# Changing a nanobody against an archaeal lipoate–protein ligase

Target, an archaeal lipoate–protein ligase or one domain of it: MIGMASKKVLNGKLVTVLIDYHDMIRKIRISGDFFIHPEESINEIEEFLVGLDVRLEKEVIEYKLRNFIRMRDIKLIGFDEEDLTNVIKEAVK

Starting nanobody, numbered sequentially rather than by an antibody scheme: EVQLVESGGGTVQPGGSLRLSCEVSGTISRIYMMGWDRQAPGKQRELVATINILGIPFYADSVKGRFAISRDKDKNTVYLEMNNLKPEDTAVYYCDVIHDLRGGRYAELSWGQGTQVTVSS

A model of the two together, with the target as the first chain:
Amino acid sequence: MIGMASKKVLNGKLVTVLIDYHDMIRKIRISGDFFIHPEESINEIEEFLVGLDVRLEKEVIEYKLRNFIRMRDIKLIGFDEEDLTNVIKEAVK
Amino acid sequence: EVQLVESGGGTVQPGGSLRLSCEVSGTISRIYMMGWDRQAPGKQRELVATINILGIPFYADSVKGRFAISRDKDKNTVYLEMNNLKPEDTAVYYCDVIHDLRGGRYAELSWGQGTQVTVSS
């Protein structure tokens, strides 16, 4: 299945996800006019999310994203882990 | 009910090696992701390694090249091989697991009770 969603974050940036999934994420692309540092870290986040079940509670996804982002010392500018999680859950509805 | 039991901790000298294990037991239908966190005295708990359902590992920079995470799907067990240990690695190590509850209706995050790793001369 293919899901897509976008959100303009309040006082932030546009975040778009395109998700190929079954019961789990097979592939995800995250795009928008936000900044991420290091820039290549977006690929790490996309790879990390592969295999997560789309029915996970959003709080679990958000917690794992936050811990991963902290572990990899990634900086998100114009959105945060909660914003990304919300767009993911919207895309797989 | 789900239980996570860590083992393999202990005391080693700098440069030493340890292998941690975490066995997941109970009524589980599926495991999605497993990881290792650590907490040193007076510090916040931090994720140091995680492995997704496809077997792709991710590491904190402080342990990259020294630690290796792996899982055995048949035994619902995750391992952390720790090599070239340093005093800074001294902490309680906890496994974390994302698993099914209630026949795959949704998933939960569970934590183990921890195993102590001490690196000192």

All structures here are computed rather than measured, as is every judgment of whether a change helps binding, hurts it or leaves it alone.

## Mutant 1: asparagine 52 to histidine

The binder's Asn52, in CDR2, lies lightly against target Glu47, Phe48 and Val50. Histidine here is predicted to be severely damaging. The model finds no reliable docking, perhaps because a rigid ring cannot fit where the smaller amide sits.

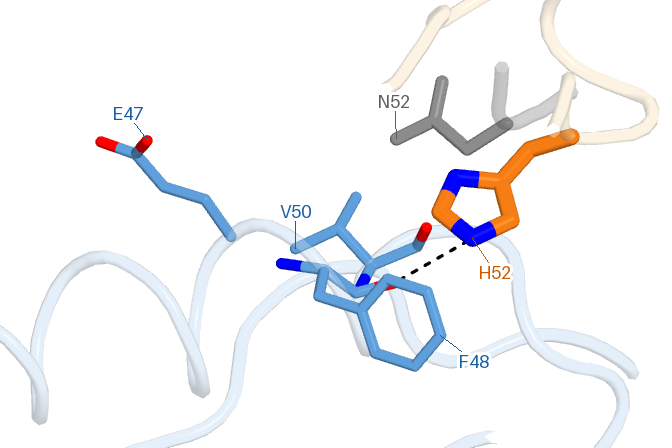
Asparagine 52 to histidine near target Glu47, Phe48 and Val50, with the old side chain gray, the new one orange and target residues blue. Throughout, dashed lines are the polar contacts of just the one model drawn; a bond that most other predictions lack is treated as absent in the text.

## Mutant 2: phenylalanine 58 to arginine

Phe58, also in CDR2, rests against target Glu47, Phe48 and Phe68. With arginine, the nanobody is far less likely to bind, by the model, and has no dependable placement. Although Glu47 offers an opposite charge, the target's phenylalanines probably need an aromatic partner more.

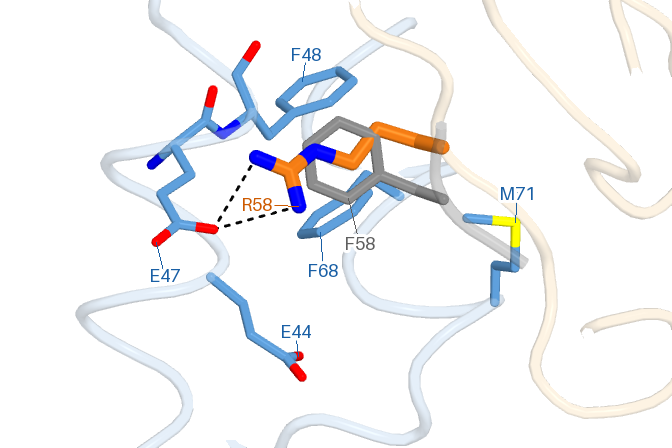
Phenylalanine 58 to arginine, with target Glu44, Glu47, Phe48, Phe68 and Met71.

## Mutant 3: arginine 105 to aspartate

In CDR3, Arg105 grazes target Arg55. The change is predicted to be advantageous, and this mutant becomes the working design.

Asp105 has a backbone hydrogen bond with Arg55. The binder's Asp100 gains a salt bridge to that same arginine, though it also nears the like-charged target Asp53, and binder Ile53 picks up target Val50. Removing a positive charge beside Arg55 plausibly lets the loop settle against it.

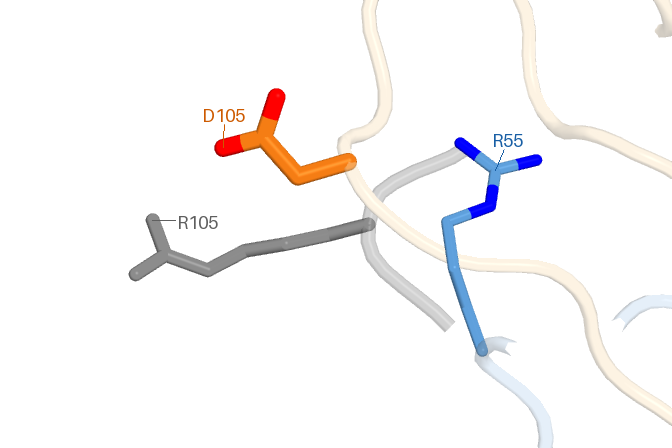
Arginine 105 to aspartate beside target Arg55.

## Mutant 4: asparagine 52 to alanine

In the working design, Asn52 hydrogen-bonds to the backbone of target Glu47. The alanine mutant is predicted to bind much worse, with no trustworthy arrangement of the chains. Since both a larger and a smaller residue fare badly, the site seems to need asparagine's particular combination of size and hydrogen bonding.

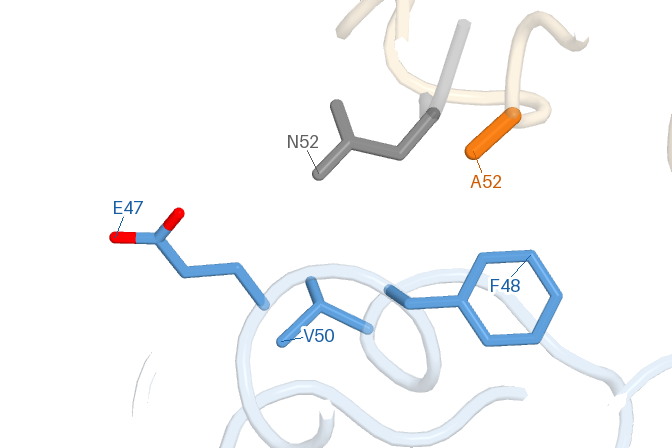
Asparagine 52 to alanine, with target Glu47, Phe48 and Val50.

## Mutant 5: tyrosine 59 to tryptophan

Tyr59 of CDR2 meets target Arg72 through a backbone hydrogen bond. By the model, tryptophan makes binding less likely.

That bond survives, and binder Arg30 gains a salt bridge to target Asp23. However, Asn52 loses its bond to target Glu47, and Ile53 leaves target Val50. The bulkier ring may shift CDR2 without adding a useful contact of its own.

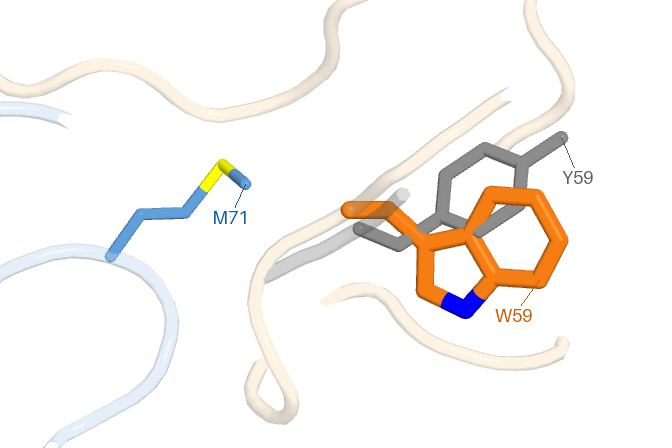
Tyrosine 59 to tryptophan near target Met71.

## Mutant 6: isoleucine 56 to glutamine and isoleucine 98 to tryptophan

Ile56 in CDR2 leans on target Glu47, while Ile98 in CDR3 touches target Leu56 and Lys64. Together the changes are predicted to be very damaging, and the complex cannot be modelled with confidence. Glutamine may weaken a nonpolar contact, or tryptophan may crowd its site; this pair cannot tell us which.

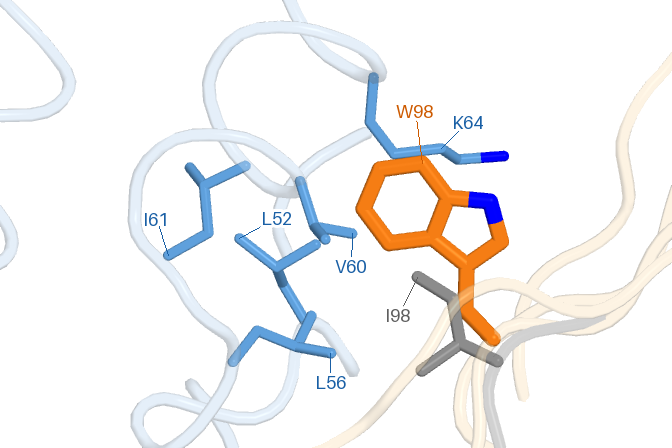
Isoleucine 98 to tryptophan, laid onto the earlier design's pose, with target Leu52, Leu56, Val60, Ile61 and Lys64.

## Mutant 7: methionine 33 to leucine and alanine 107 to serine

Met33 in CDR1 sits against target Phe48 and Leu52, and Ala107 in CDR3 against target Asp53 and Leu56. This mutant is predicted to bind better, so both changes enter the working design.

Leu33 keeps the same hydrophobic partners. Ser107 keeps alanine's contacts and adds a hydrogen bond to Asp53, as a small hydroxyl beside a carboxylate readily can. Elsewhere, Arg30 pairs with target Asp23, while Asn52 loses its hydrogen bond and Ile53 and Leu109 lose some packing. Either change, or both, could account for the gain.

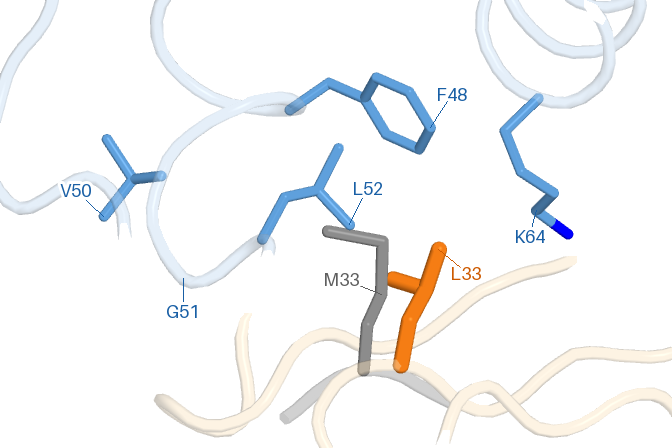
Methionine 33 to leucine, with target Phe48, Val50, Gly51, Leu52 and Lys64.

## Mutant 8: leucine 109 to glutamate

Leu109, late in CDR3, lies against target Tyr63. Glutamate is predicted to be damaging.

Glu109 forms a salt bridge with target Lys64 but gives up Tyr63, and Asp105 loses its backbone bond to target Arg55. The lysine already pairs with binder Asp96, so another acid probably adds too little to repay the lost hydrophobic contact.

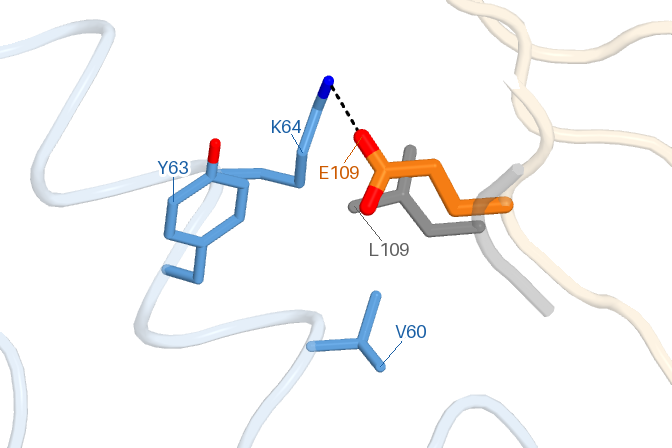
Leucine 109 to glutamate, with target Val60, Tyr63 and Lys64.

## Mutant 9: isoleucine 53 to methionine

The binder's Ile53, in CDR2, contacts target Met24. With methionine there, the model expects worse binding.

Met53 still reaches Met24, and Asn52 regains its bond to the backbone of target Glu47, but Leu33 slips off target Leu52. A stiff, branched side chain may hold the neighboring loops better than a flexible one, though the contacts give only a weak explanation.

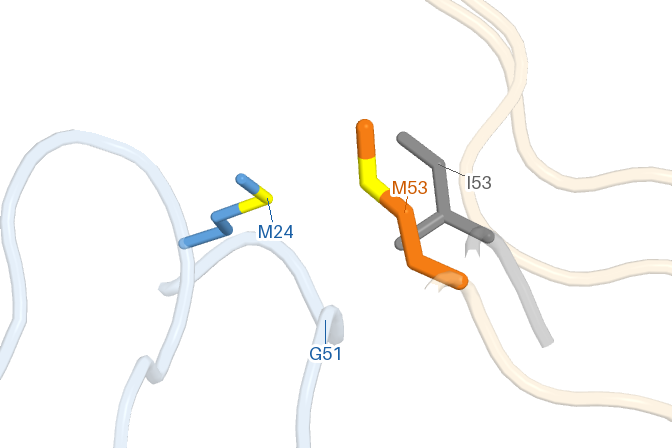
Isoleucine 53 to methionine, with target Met24 and Gly51.

## Mutant 10: serine 107 to arginine

Ser107 hydrogen-bonds to target Asp53 and also touches target Leu56. The arginine mutant is less likely to bind, by the model.

Arg107 lies along Asp53, Arg55 and Leu56 without serine's hydrogen bond, bringing its charge close to that of Arg55. Binder Asp100 and Asp105 both lose their bonds to Arg55, and Ile56 leaves target Glu47. New contacts from Tyr32 and Ile98 apparently fall short of compensating. In this setting, arginine seems to disturb the network around Arg55 without gaining a charged partner.

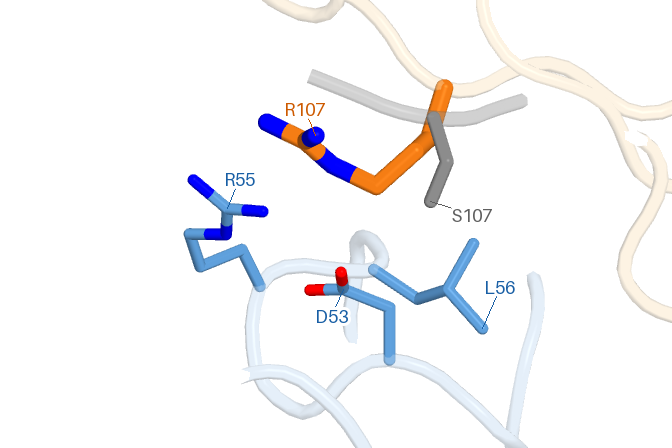
Serine 107 to arginine, with target Asp53, Arg55 and Leu56.

## Mutant 11: leucine 33 to glycine and isoleucine 98 to arginine

Leu33 covers target Phe48 and Leu52, and Ile98 meets target Leu56 and Lys64. Predicted binding falls sharply, and no convincing complex emerges. Glycine would strip away a hydrophobic side chain, while arginine would bring positive charge toward a lysine. Either could be enough.

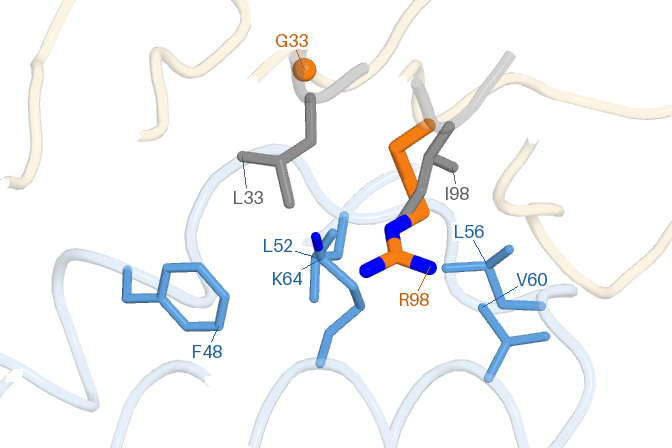
Isoleucine 98 to arginine and leucine 33 to glycine, laid onto the earlier design's pose, with target Phe48, Leu52, Leu56, Val60 and Lys64.

## Mutant 12: phenylalanine 58 to leucine

Phe58 still contacts target Glu47, Phe48 and Phe68. Leucine is predicted to be highly damaging, leaving the nanobody's position uncertain. Because this replacement is nonpolar, hydrophobicity alone appears insufficient: the broad, flat ring probably matters.

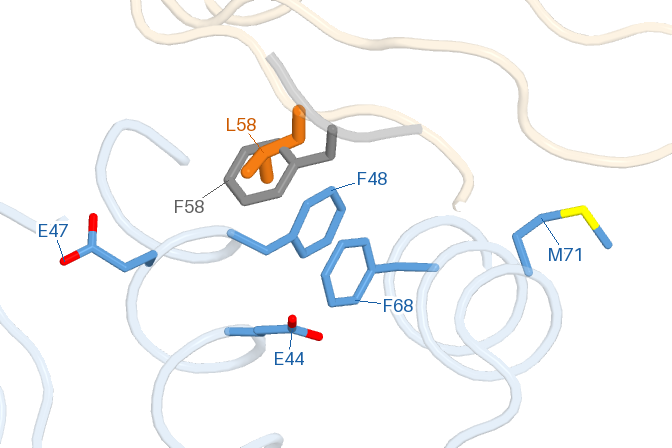
Phenylalanine 58 to leucine, with target Glu44, Glu47, Phe48, Phe68 and Met71.

## Mutant 13: phenylalanine 58 to isoleucine

Isoleucine now replaces the same ring against target Glu47, Phe48 and Phe68. This mutant is predicted to bind far worse and lacks a credible docking. Branching closer to the backbone evidently does not help, which supports the inference that the patch needs phenylalanine's reach and shape.

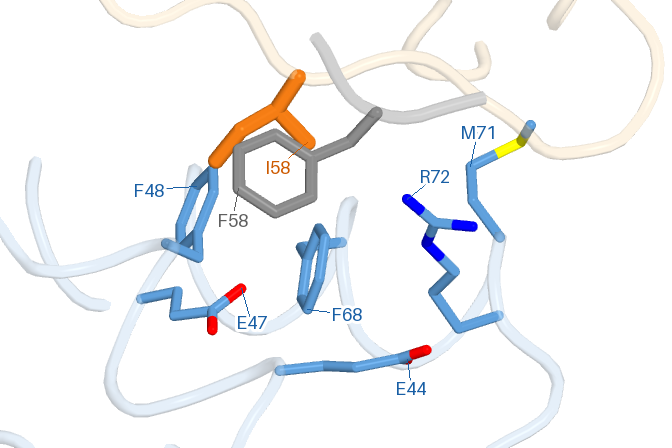
Phenylalanine 58 to isoleucine, with target Glu44, Glu47, Phe48, Phe68, Met71 and Arg72.

## Mutant 14: threonine 50 to alanine and leucine 109 to glutamate

Thr50 in CDR2 touches target Phe48, and Leu109 touches target Tyr63. By the model, the double mutant is much less likely to bind.

Ala50 makes no persistent contact with the target, and Glu109 again trades Tyr63 for a salt bridge to target Lys64. Glutamate alone carried a smaller predicted penalty, so shrinking residue 50 probably adds harm, perhaps by leaving a gap beside Phe48.

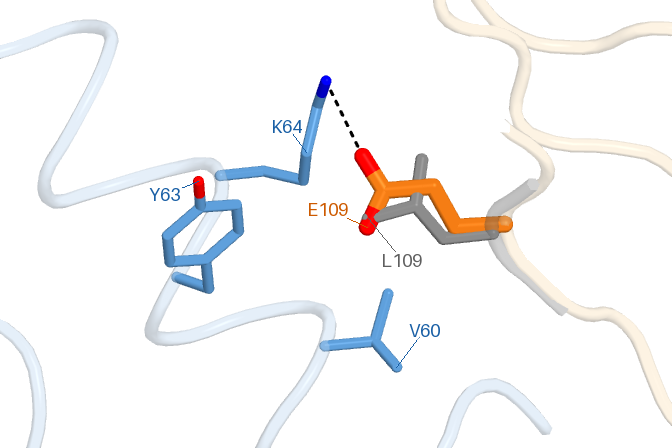
Leucine 109 to glutamate, with target Val60, Tyr63 and Lys64.

## Mutant 15: proline 57 to isoleucine

Pro57 lies in CDR2 and has no lasting contact with the target. Isoleucine is predicted to be advantageous and is carried into the working design.

Ile57 makes no lasting contact either, but its neighbors adjust. Asn52 hydrogen-bonds to the backbone of target Val50, and Phe58 extends to target Glu44, while Thr50 loosens from target Phe48 and Asp105 loses its bond to target Arg55. Proline restricts backbone angles, so removing it may let CDR2 seat better.

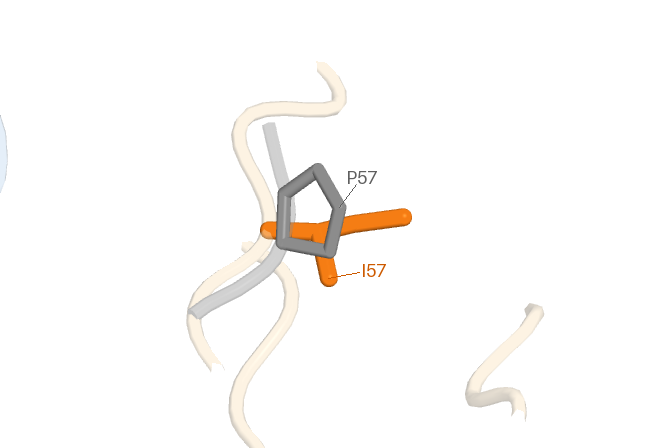
Proline 57 to isoleucine, with no target residue close enough to be drawn.

## Mutant 16: serine 107 to arginine, with Ile57 present

As before, Ser107 hydrogen-bonds to target Asp53 and touches target Leu56. This time arginine is predicted to be tolerated, with about the same binding, and the working design keeps serine.

Arg107 is still near the like charge of target Arg55, but it now forms a salt bridge with Asp53, and Asp100 keeps its own bridge to Arg55. Ile98 also gains target Val60. Attraction and repulsion may roughly cancel here, a reminder that a change's effect can depend on the rest of the binder.

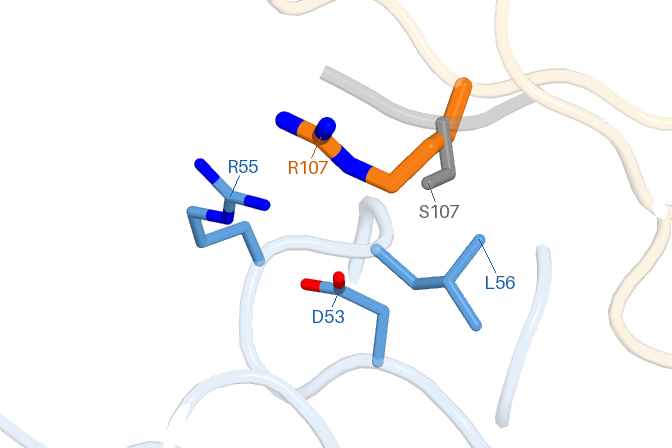
Serine 107 to arginine, with target Asp53, Arg55 and Leu56.

## Mutant 17: leucine 33 to tyrosine

Leu33 lies against target Phe48 and Leu52. The tyrosine mutant is predicted to bind worse.

Tyr33 keeps Phe48 and reaches far enough to hydrogen-bond with target Lys64, but it abandons Leu52. Ile98 loses contact with that lysine, and Asp100 draws near the like-charged target Asp53. Although Leu109 gains target Val60, the long ring seems to fit less well than an aliphatic side chain.

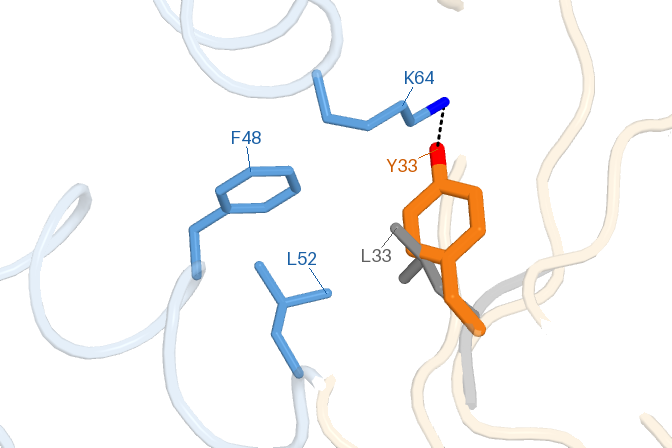
Leucine 33 to tyrosine, with target Phe48, Leu52 and Lys64.

## Mutant 18: tyrosine 32 to phenylalanine and tyrosine 59 to serine

Tyr32 in CDR1 touches target Met24 and Asp53 and hydrogen-bonds to target Arg55. Tyr59 has its backbone bond with target Arg72. Predicted binding is essentially unchanged, and neither change is adopted.

Phe32 preserves the packing without the hydrogen bond, and Ser59 keeps the backbone bond, which needs no particular side chain. Binder Arg30 and Asp100 move near like charges on the target. Unless the changes offset each other, the hydroxyl at 32 and the ring at 59 seem dispensable.

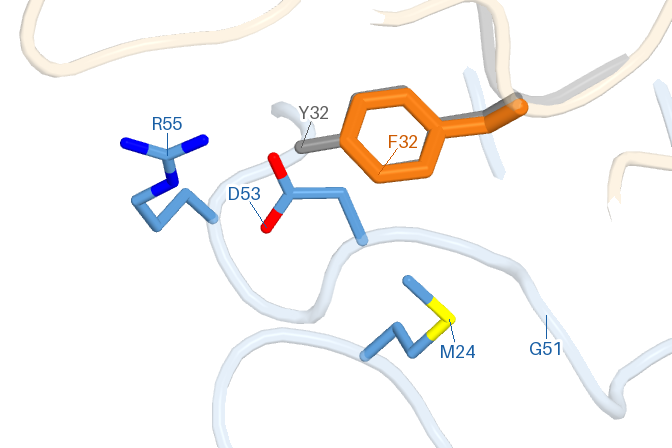
Tyrosine 32 to phenylalanine, with target Met24, Gly51, Asp53 and Arg55.

## Mutant 19: threonine 50 to tryptophan and aspartate 96 to glutamate

Thr50 now only brushes target Phe48, while Asp96 in CDR3 forms a salt bridge with target Lys64. The pair is predicted to be severely damaging.

The nanobody docks differently, with Trp50 against target Gly51 and Glu96 just skimming target Met24, its salt bridge gone. Tryptophan's bulk or glutamate's extra length could have upset the original fit, and their effects cannot be separated.

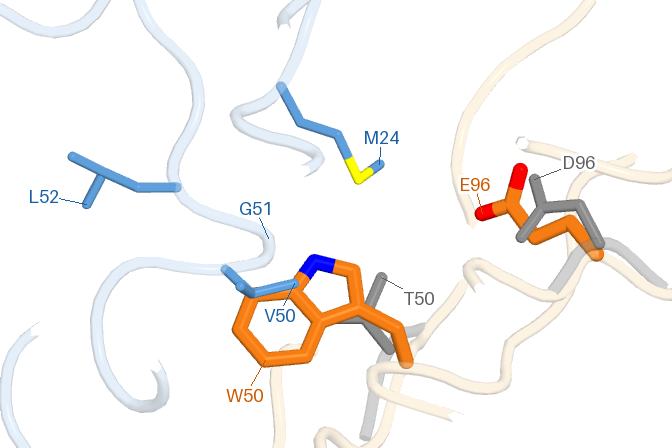
Threonine 50 to tryptophan and aspartate 96 to glutamate, with the old binder laid onto the new pose near target Met24, Val50, Gly51 and Leu52.

## The final design and what the target favors

The best design is mutant 15, which is predicted to bind far better than the starting nanobody and has a confidently modelled interface. It carries arginine 105 to aspartate, methionine 33 to leucine, alanine 107 to serine and proline 57 to isoleucine.

Final sequence: EVQLVESGGGTVQPGGSLRLSCEVSGTISRIYLMGWDRQAPGKQRELVATINILGIIFYADSVKGRFAISRDKDKNTVYLEMNNLKPEDTAVYYCDVIHDLRGGDYSELSWGQGTQVTVSS

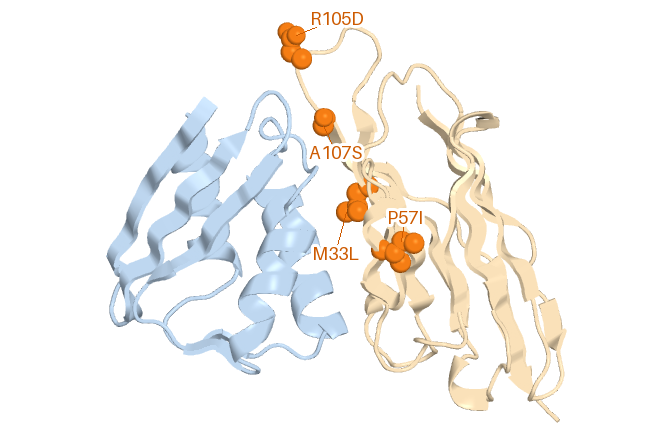
The whole final complex, with the target pale blue, the binder pale orange and the side chains that differ from the start as orange spheres.

The predictions favor close-fitting nonpolar residues over the target's hydrophobic surface. Binder Phe58 against target Phe48 and Phe68 is the clearest case, since arginine, leucine and isoleucine all fare very badly there. Leu33 suits target Phe48 and Leu52, Ile53 suits Met24, and Leu109 suits Tyr63. Ile56, Ile98 and the small Thr50 also look worth keeping, though they were changed only in pairs.

Among polar positions, the predictions favor Asn52 beside the target's backbone, aspartate over arginine at 105 near target Arg55, and a small residue such as serine at 107 beside target Asp53. The final model also has salt bridges from binder Arg30, Asp61, Asp96 and Asp100 to target Asp23, Arg72, Lys64 and Arg55, respectively. Just off the contact surface, isoleucine is preferred to proline at 57.

The predictions argue against extra bulk at binder positions 33, 52 and 59, against an unpaired positive charge near target Arg55, and against giving up a good hydrophobic contact for a new salt bridge or hydrogen bond.